# Reading a minibinder interface on a Nudix hydrolase domain

The starting design, a 64-residue minibinder, lay with two helices against its target, a Nudix hydrolase domain-containing protein from the Patescibacteria group. All structures and binding verdicts here came from computation, not experiment.

Target sequence: MRNIKVEYHKVVDILIFNDKHQLALQKRALSDKSFPGHWDFSAGGHIDRNEEAQKAAEREILEELGVSGQAIFMSQEYFQYPDWDPSILRDVETSIFKMFYNGPFRINSKEVEKIIFFDLRTIQKMIDQGNKFHPEFLLTWQKGIVLHAV

Starting binder sequence: NVIEQLEEVIKILSKKIKQHKKNLKEEAKTESKEELARDARFFLFVLRKEAKFRLEKVEESAKQ

Predicted complex (target, then binder):
């Protein structure tokens, strides 16, 4: 870690809940060059140049999950964590949104392996068992943001 | 009390470490050394963040 490069990212992260208060988690595509096969938010991605966070959130939901709808802004958070490339430290500004939707999803299989609704208790068990989660999701989970959103 | 809260933090972290060791043995059967090292790096990062968060909660409780 001697030559650590800091990368700055502006992203959106989306928490999709159903009427049973379950959170949809996506599993990242195995072909993804970043955190392949890791569990992650329902959807998310980078905010384009001159794009508002609200539009980015709705665009990512549509592109990844085939769902049109309005996301509800929750909070803006700042995280720093190791990148998948060990020479990089990510410095991230994320705008976190929630959305209520029961399914079905039409996932983009090039970006998303699968999406599943889980009880929050089950998500905690998966984390405790060492299932692989994107660190940005884990930090969000640790801060209690998901519990406040549901 | 503070001692009970600290013992609970230690118990939780120890359980996570034990689970990681178990997972490491299984992953070593199919994963490369680079993948194992990467997994360990993320585990330690997350463990450190959780320890910090839980200790801060104990400190906040002790002020009440």
């Amino acid at each position: 870690m001697r030559n650590i490069k800091v990368e700055y990212h502006k992203v959106v992260d989306i928490l999709i809940f159903n009427d049973k208060h379950q959170l949809a988690l996506q599993k990242r595509a195995l072909s993804d060059k970043s955190f392949p096969g890791h569990w992650d938010f329902s959807a998310g991605g980078h905010i384009d140049r001159n794009e508002e966070a609200q539009k980015a959130a709705e665009r990512e939901i549509l592109e990844e999950l085939g769902v049109s709808g309005q996301a509800i802004f929750m909070s803006q958070e700042y995280f720093q964590y190791p990148d998948w490339d060990p020479s990089i430290l990510r410095d991230v500004e994320t705008s976190i949104f929630k959305m209520f939707y029961n399914g079905p999803f039409r996932i983009n299989s090039k970006e998303v392996e699968k999406i599943i609704f889980f009880d929050l208790r089950t998500i905690q068990k998966m984390i405790d068992q060492g299932n692989k989660f994107h660190p940005e999701f884990l930090l969000t989970w640790q801060k209690g943001i998901v519990l406040h959103a549901v | 009390n503070v001692i009970e809260q600290l013992e609970e933090v230690i118990k939780i972290l120890s359980k996570k470490i034990k689970q990681h060791k178990k997972n490491l043995k299984e992953e070593a059967k199919t994963e490369s050394k680079e993948e194992l090292a990467r997994d360990a790096r993320f585990f330690l990062f997350v463990l450190r963040k959780e320890a910090k968060f839980r200790l801060e909660k104990v400190e906040e409780s002790a002020k009440q």

On binder helix 1, Lys16 formed a salt bridge with target Asp128, while Gln19 and Asn23 met target Gln129. On helix 2, Arg38 and Arg41 touched target Trp84 and Pro86, respectively, and Asp39 paired with target Lys132. Binder Phe42, Phe45, Val46 and Lys49 covered a largely hydrophobic patch that included target Pro82, Pro135, Leu138 and Leu139.

Each variant was built on, and compared with, the best design so far, called the incumbent.

## The hydrophobic patch and its rim

For F42N with V46H, the predicted call was much weaker binding than the start. Binder Phe42 had nestled among target Phe35, Pro82, Trp84 and Pro135, and Val46 against target Leu138. No reliable pose emerged, plausibly because polar side chains suited this greasy surface poorly.

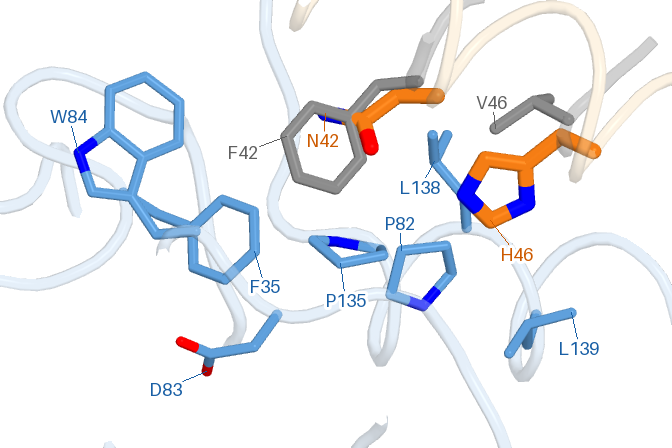
F42N and V46H near target Phe35, Pro82, Trp84 and Leu138, with old side chains gray, new ones orange and target residues blue. These views use one predicted model apiece and draw its polar contacts as dashes; the text goes by what most predictions agree on, which may be fewer bonds.

In the variant carrying Q19R and D39S, modelled binding was greatly diminished. Binder Gln19 had rested on target Gln129, and serine could not reproduce the salt bridge from Asp39 to target Lys132. With no dependable model of the complex, the blame could not be divided.

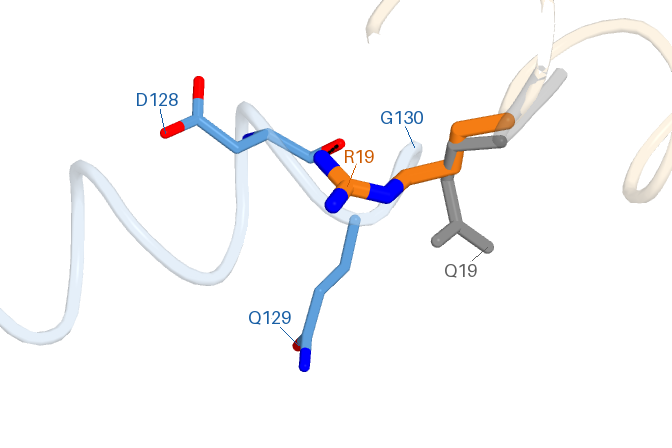
Q19R beside target Asp128, Gln129 and Gly130.

N23Q with R41Q was flagged for a large predicted affinity loss. Binder Asn23 had hydrogen-bonded to the backbone of target Gln129, and Arg41 had leaned on target Pro86. The placement became uncertain; perhaps glutamine was too long for the first job or too short for the second.

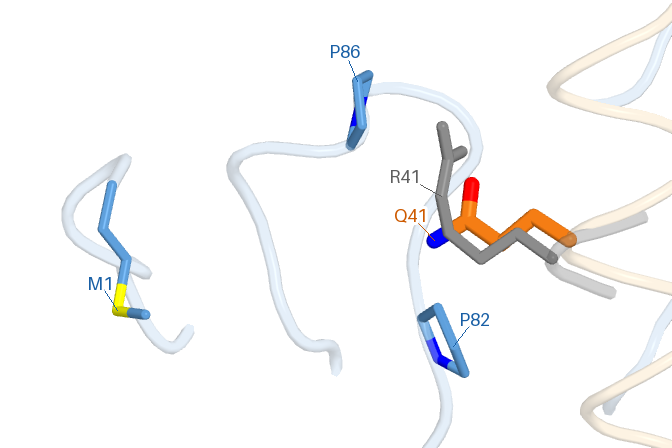
R41Q near target Pro82 and Pro86.

As I read the prediction, K16R with F42M was a large gain for binding. Binder Arg16 kept the salt bridge to target Asp128, while Met42 retained target Phe35, Pro82 and Pro135 but gave up Trp84. Flexible methionine may have fitted better than a rigid ring, though the contacts alone did not explain the gain. Both mutations entered the incumbent.

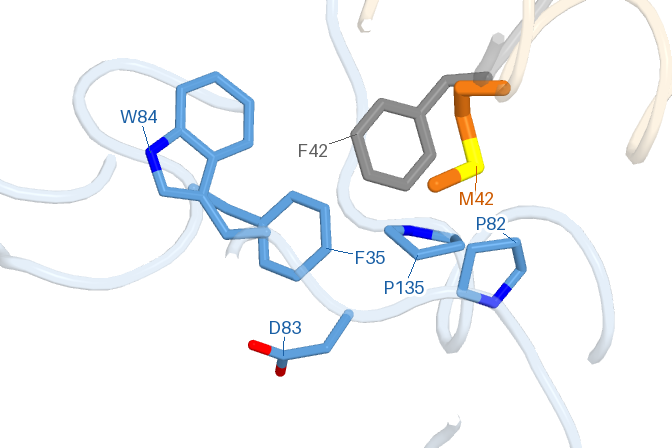
F42M among target Phe35, Pro82, Trp84 and Pro135.

If tested, R16P with F45D would be expected to fall far behind the incumbent. Binder Arg16 had paired with target Asp128, and Phe45 had covered target Tyr81, Pro82 and Leu139. The model found no convincing pose. Proline tends to break helices and aspartate is costly to bury, so either could have been responsible.

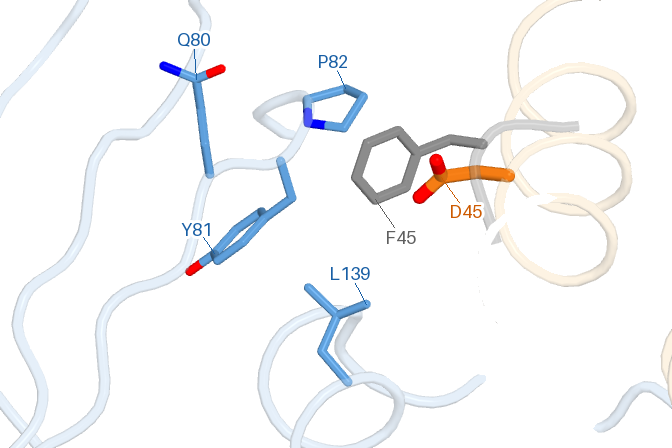
F45D near target Tyr81, Pro82 and Leu139, with the variant laid onto the earlier pose.

The computed call on E27V with R41L was sharply weakened binding. In the incumbent, binder Glu27 formed a salt bridge with target Lys132, while Arg41 touched target Pro82 and hydrogen-bonded to the backbone of target Pro86. Neither hydrocarbon replacement could supply such polar links, which may explain why the pose was unresolved.

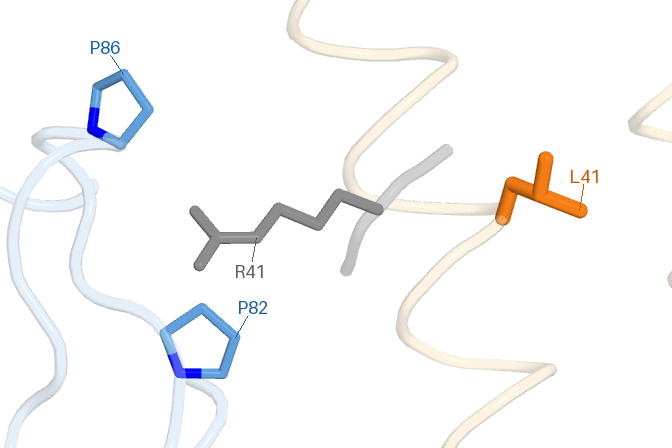
R41L near target Pro82 and Pro86, with the variant laid onto the earlier pose.

## Along helix 2

With F53Y and K57R, predicted binding was enhanced. Binder Phe53 had only grazed target Gln142 and Lys143, whereas Tyr53 settled against both. Lys57 had lacked a stable partner, but Arg57 hydrogen-bonded to the backbone of target Gln142, and the backbone of binder Val46 also bonded to that residue. A polar-tipped ring and a long hydrogen-bond donor apparently suited this polar edge, and both were carried forward.

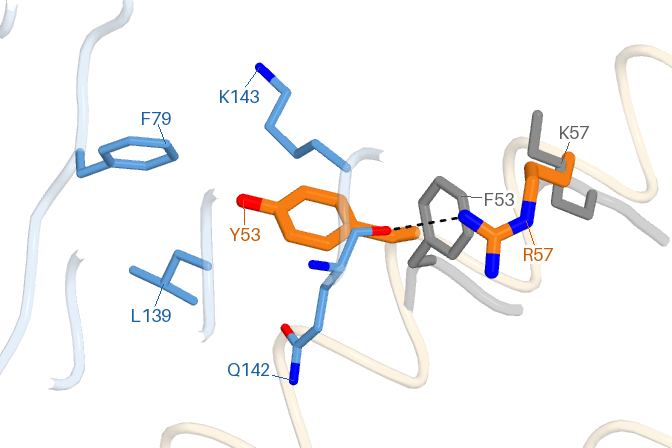
F53Y and K57R beside target Gln142 and Lys143.

M42F with E50D drew a flag for a predicted affinity loss. Restored binder Phe42 picked up target Asp83 and Trp84 but left Pro135, while Asp50 touched target Gln142 as Glu50 had. Elsewhere, binder Arg16 lost its salt bridge and Arg38 its hydrogen bond to the target Trp84 backbone. The ring may have shifted the binder, although the shorter acid could also have contributed.

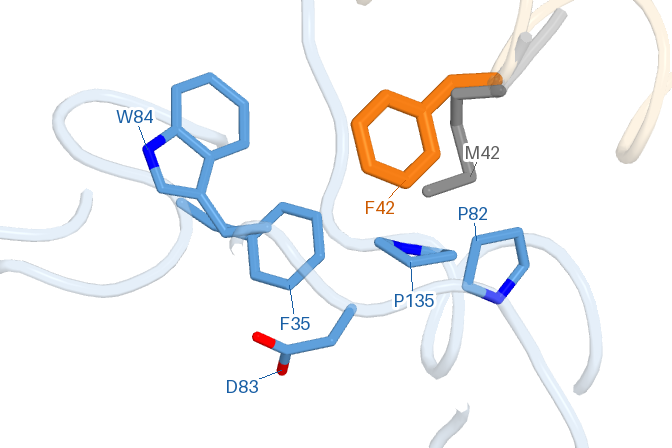
M42F among target Phe35, Pro82, Asp83, Trp84 and Pro135.

## Helix 1 and the hydrophobic patch

To my eye, R16H with E31R was a heavy loss for modelled binding. Binder His16 merely rested against target Asp128, where arginine had formed a salt bridge, and loop position 31 made no lasting contact before or after. Histidine, shorter and mostly neutral, was probably a poorer partner for the acid.

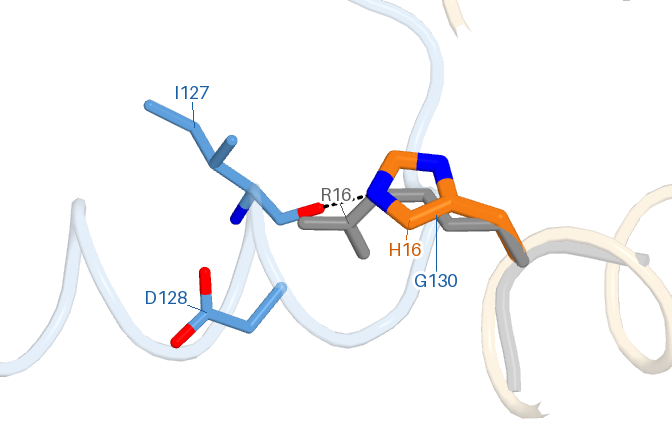
R16H near target Ile127 and Asp128, with the old binder laid onto the new pose.

R16E with F45H should, by prediction, finish far behind the incumbent. No trustworthy pose was obtained. Glutamate would have replaced binder Arg16's attraction to target Asp128 with repulsion, and histidine offered target Tyr81, Pro82 and Leu139 a smaller, more polar ring than Phe45.

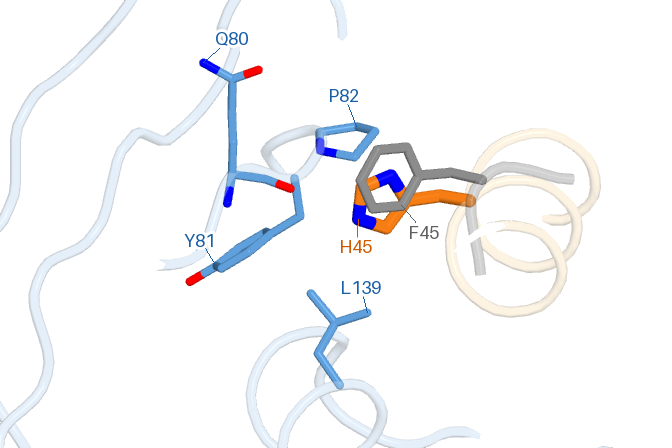
F45H near target Tyr81, Pro82 and Leu139, with the variant laid onto the earlier pose.

For I12Y with A37I, the computed call was improved binding. Binder Ile12 had made no consistent contact, but Tyr12 hydrogen-bonded to target Gln124 and Asp128 and lay against the latter. Binder Arg16 traded its salt bridge for packing with target Ile127 and Asp128, and Glu50 gained a hydrogen bond to target Gln142. Position 37 stayed clear of the target, making tyrosine the likelier contributor, though it was never tried alone. Both mutations joined the incumbent.

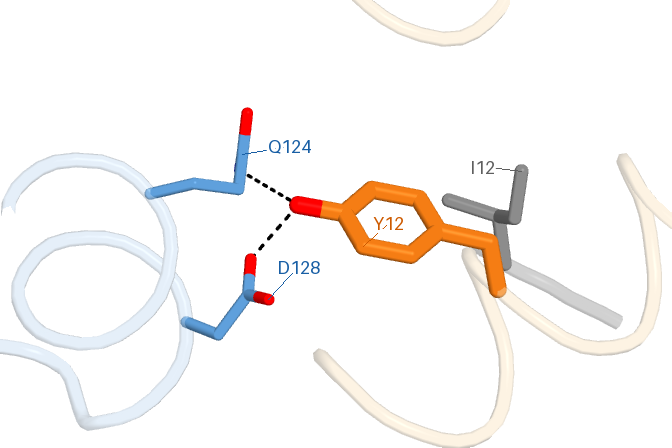
I12Y beside target Gln124 and Asp128.

In the F45M and E50Q variant, predicted binding was greatly diminished. Binder Met45 kept target Tyr81 and Pro82 but lost Leu139; Gln50 still touched target Gln142, without the hydrogen bond. Binder Tyr12 and Arg16 also shed contacts, suggesting that changes on helix 2 could unsettle helix 1.

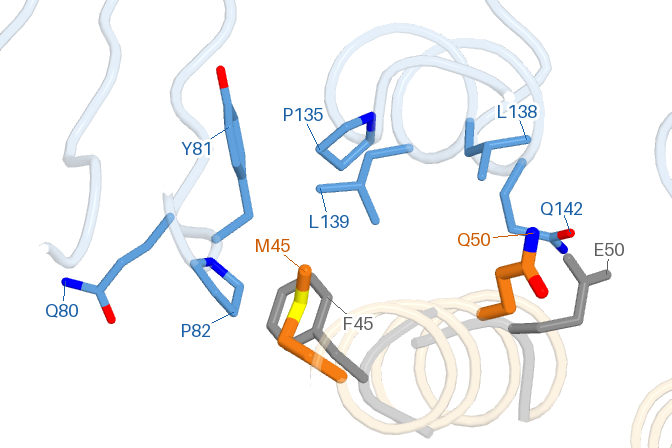
F45M and E50Q near target Tyr81, Pro82, Leu139 and Gln142.

## Side chains around the patch

D39N with V46W was flagged as making little difference to predicted affinity. Binder Asn39 only brushed target Lys132, giving up the salt bridge, while Trp46 kept valine's contacts and added packing against target Gln142. Binder Arg16 gained hydrogen bonds to the backbones of target Ile127 and Asp128, but Met42 left target Pro135 and Glu50 stopped packing against target Gln142. Gains and losses may have cancelled, and the incumbent stayed.

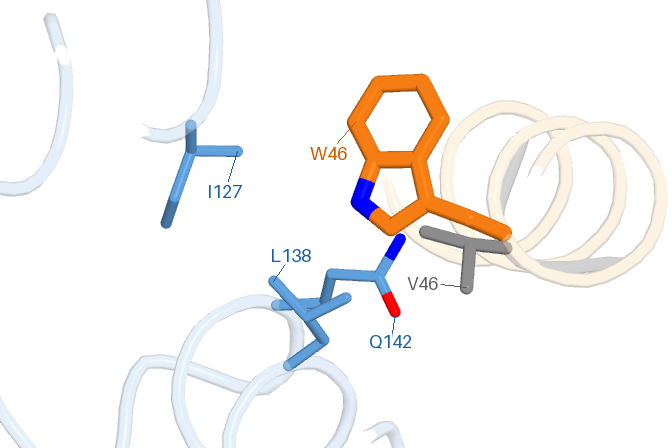
V46W near target Ile127, Leu138 and Gln142.

I took R41A with F45A as a large loss for computed binding. Binder Arg41 had by then sat near the like-charged target Arg2, and Ala41 made no regular contact. Of Phe45's partners, Ala45 kept only target Pro82. Binder Val46 reached target Pro135, but Tyr12 and Arg16 lost packing. Removing the ring probably outweighed any relief from repulsion.

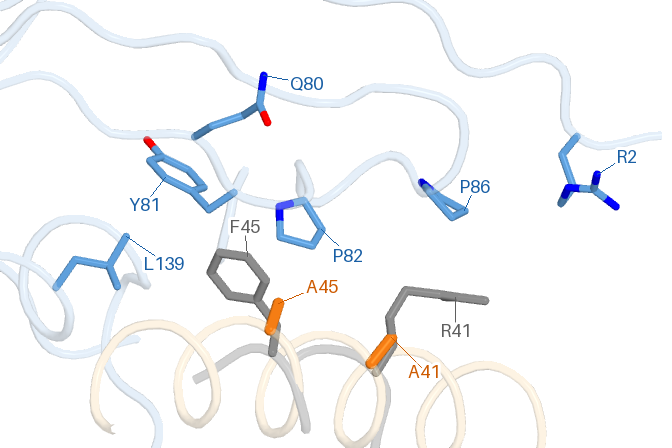
F45A and R41A near target Arg2, Tyr81, Pro82 and Leu139.

On testing, Q19K with R41M would be expected to trail the incumbent badly. Lysine put a charge where binder Gln19 had met target Gln129, and methionine removed the charge near target Arg2. The complex could not be placed with confidence, and the former contacts offered no clear reason.

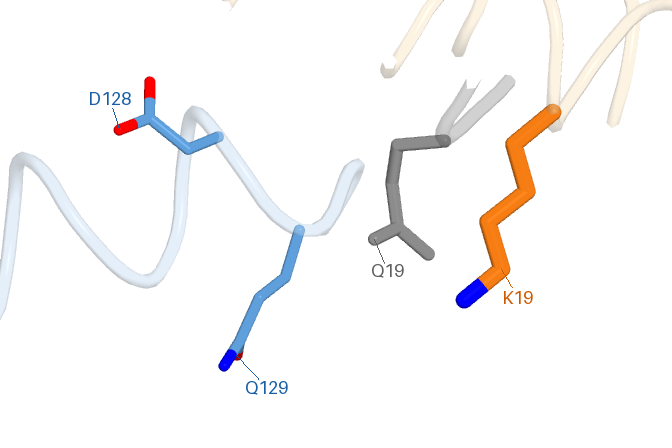
Q19K near target Asp128 and Gln129, with the variant laid onto the earlier pose.

The predicted call for E27W with Y53D was weakened binding. Binder Trp27 lay against target Lys132 in place of a salt bridge, which binder Glu31 supplied instead. Asp53 scarcely reached target Gln142 and lost Lys143, and Tyr12 and Arg16 also gave up contacts. With the charge pair replaced, the missing tyrosine ring seemed the likelier cause.

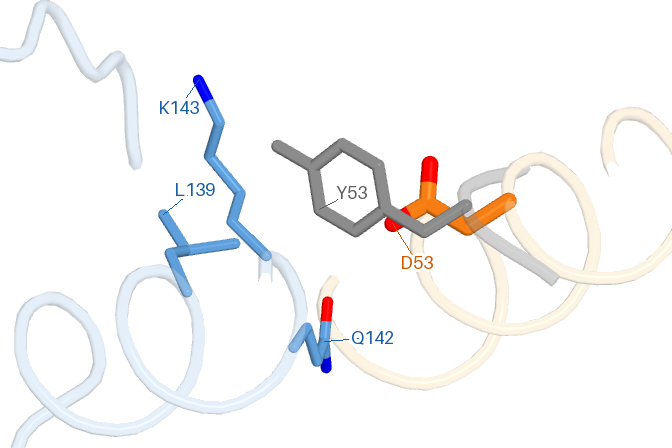
Y53D near target Leu139, Gln142 and Lys143.

## What the target asks of a binder

The best design combined I12Y, K16R, A37I, F42M, F53Y and K57R. It was predicted to bind far better than the start, with a confidently modelled interface.

Final binder sequence: NVIEQLEEVIKYLSKRIKQHKKNLKEEAKTESKEELIRDARMFLFVLRKEAKYRLERVEESAKQ

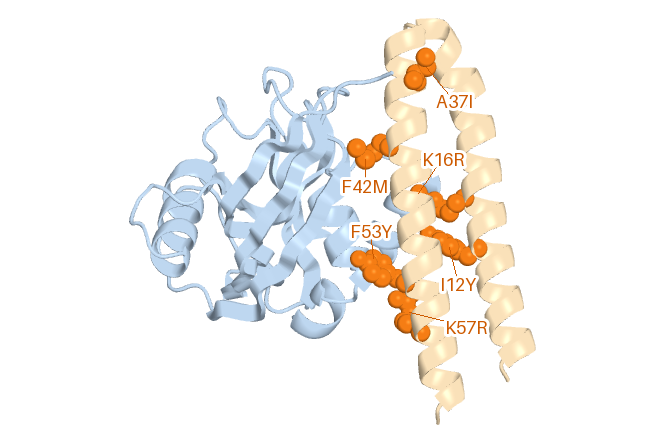
The final complex, with the target pale blue, the binder pale orange and side chains that differ from the start as orange spheres.

Because mutations came in pairs, preferences at single positions remained inferences. At the center, the predictions favored hydrophobic binder residues: methionine at 42 against target Phe35, Pro82 and Pro135, and phenylalanine at 45 against target Tyr81, Pro82 and Leu139. Position 46, over target Leu138, took valine or, alongside D39N, tryptophan.

At the edges, they favored long side chains able to hydrogen-bond: binder Tyr12 and Arg16 around target Asp128, and Glu50, Tyr53 and Arg57 around target Gln142. The best design also kept binder Gln19 and Asn23 at target Gln129, Arg38 at target Trp84, and acids facing target Lys132.

The predictions argued against polar residues on the hydrophobic patch and against proline, histidine or glutamate at binder position 16. Every variant that replaced binder Phe45 or Arg41 fared far worse in the models, so both looked worth keeping, even though the final contacts did not explain the arginine's value.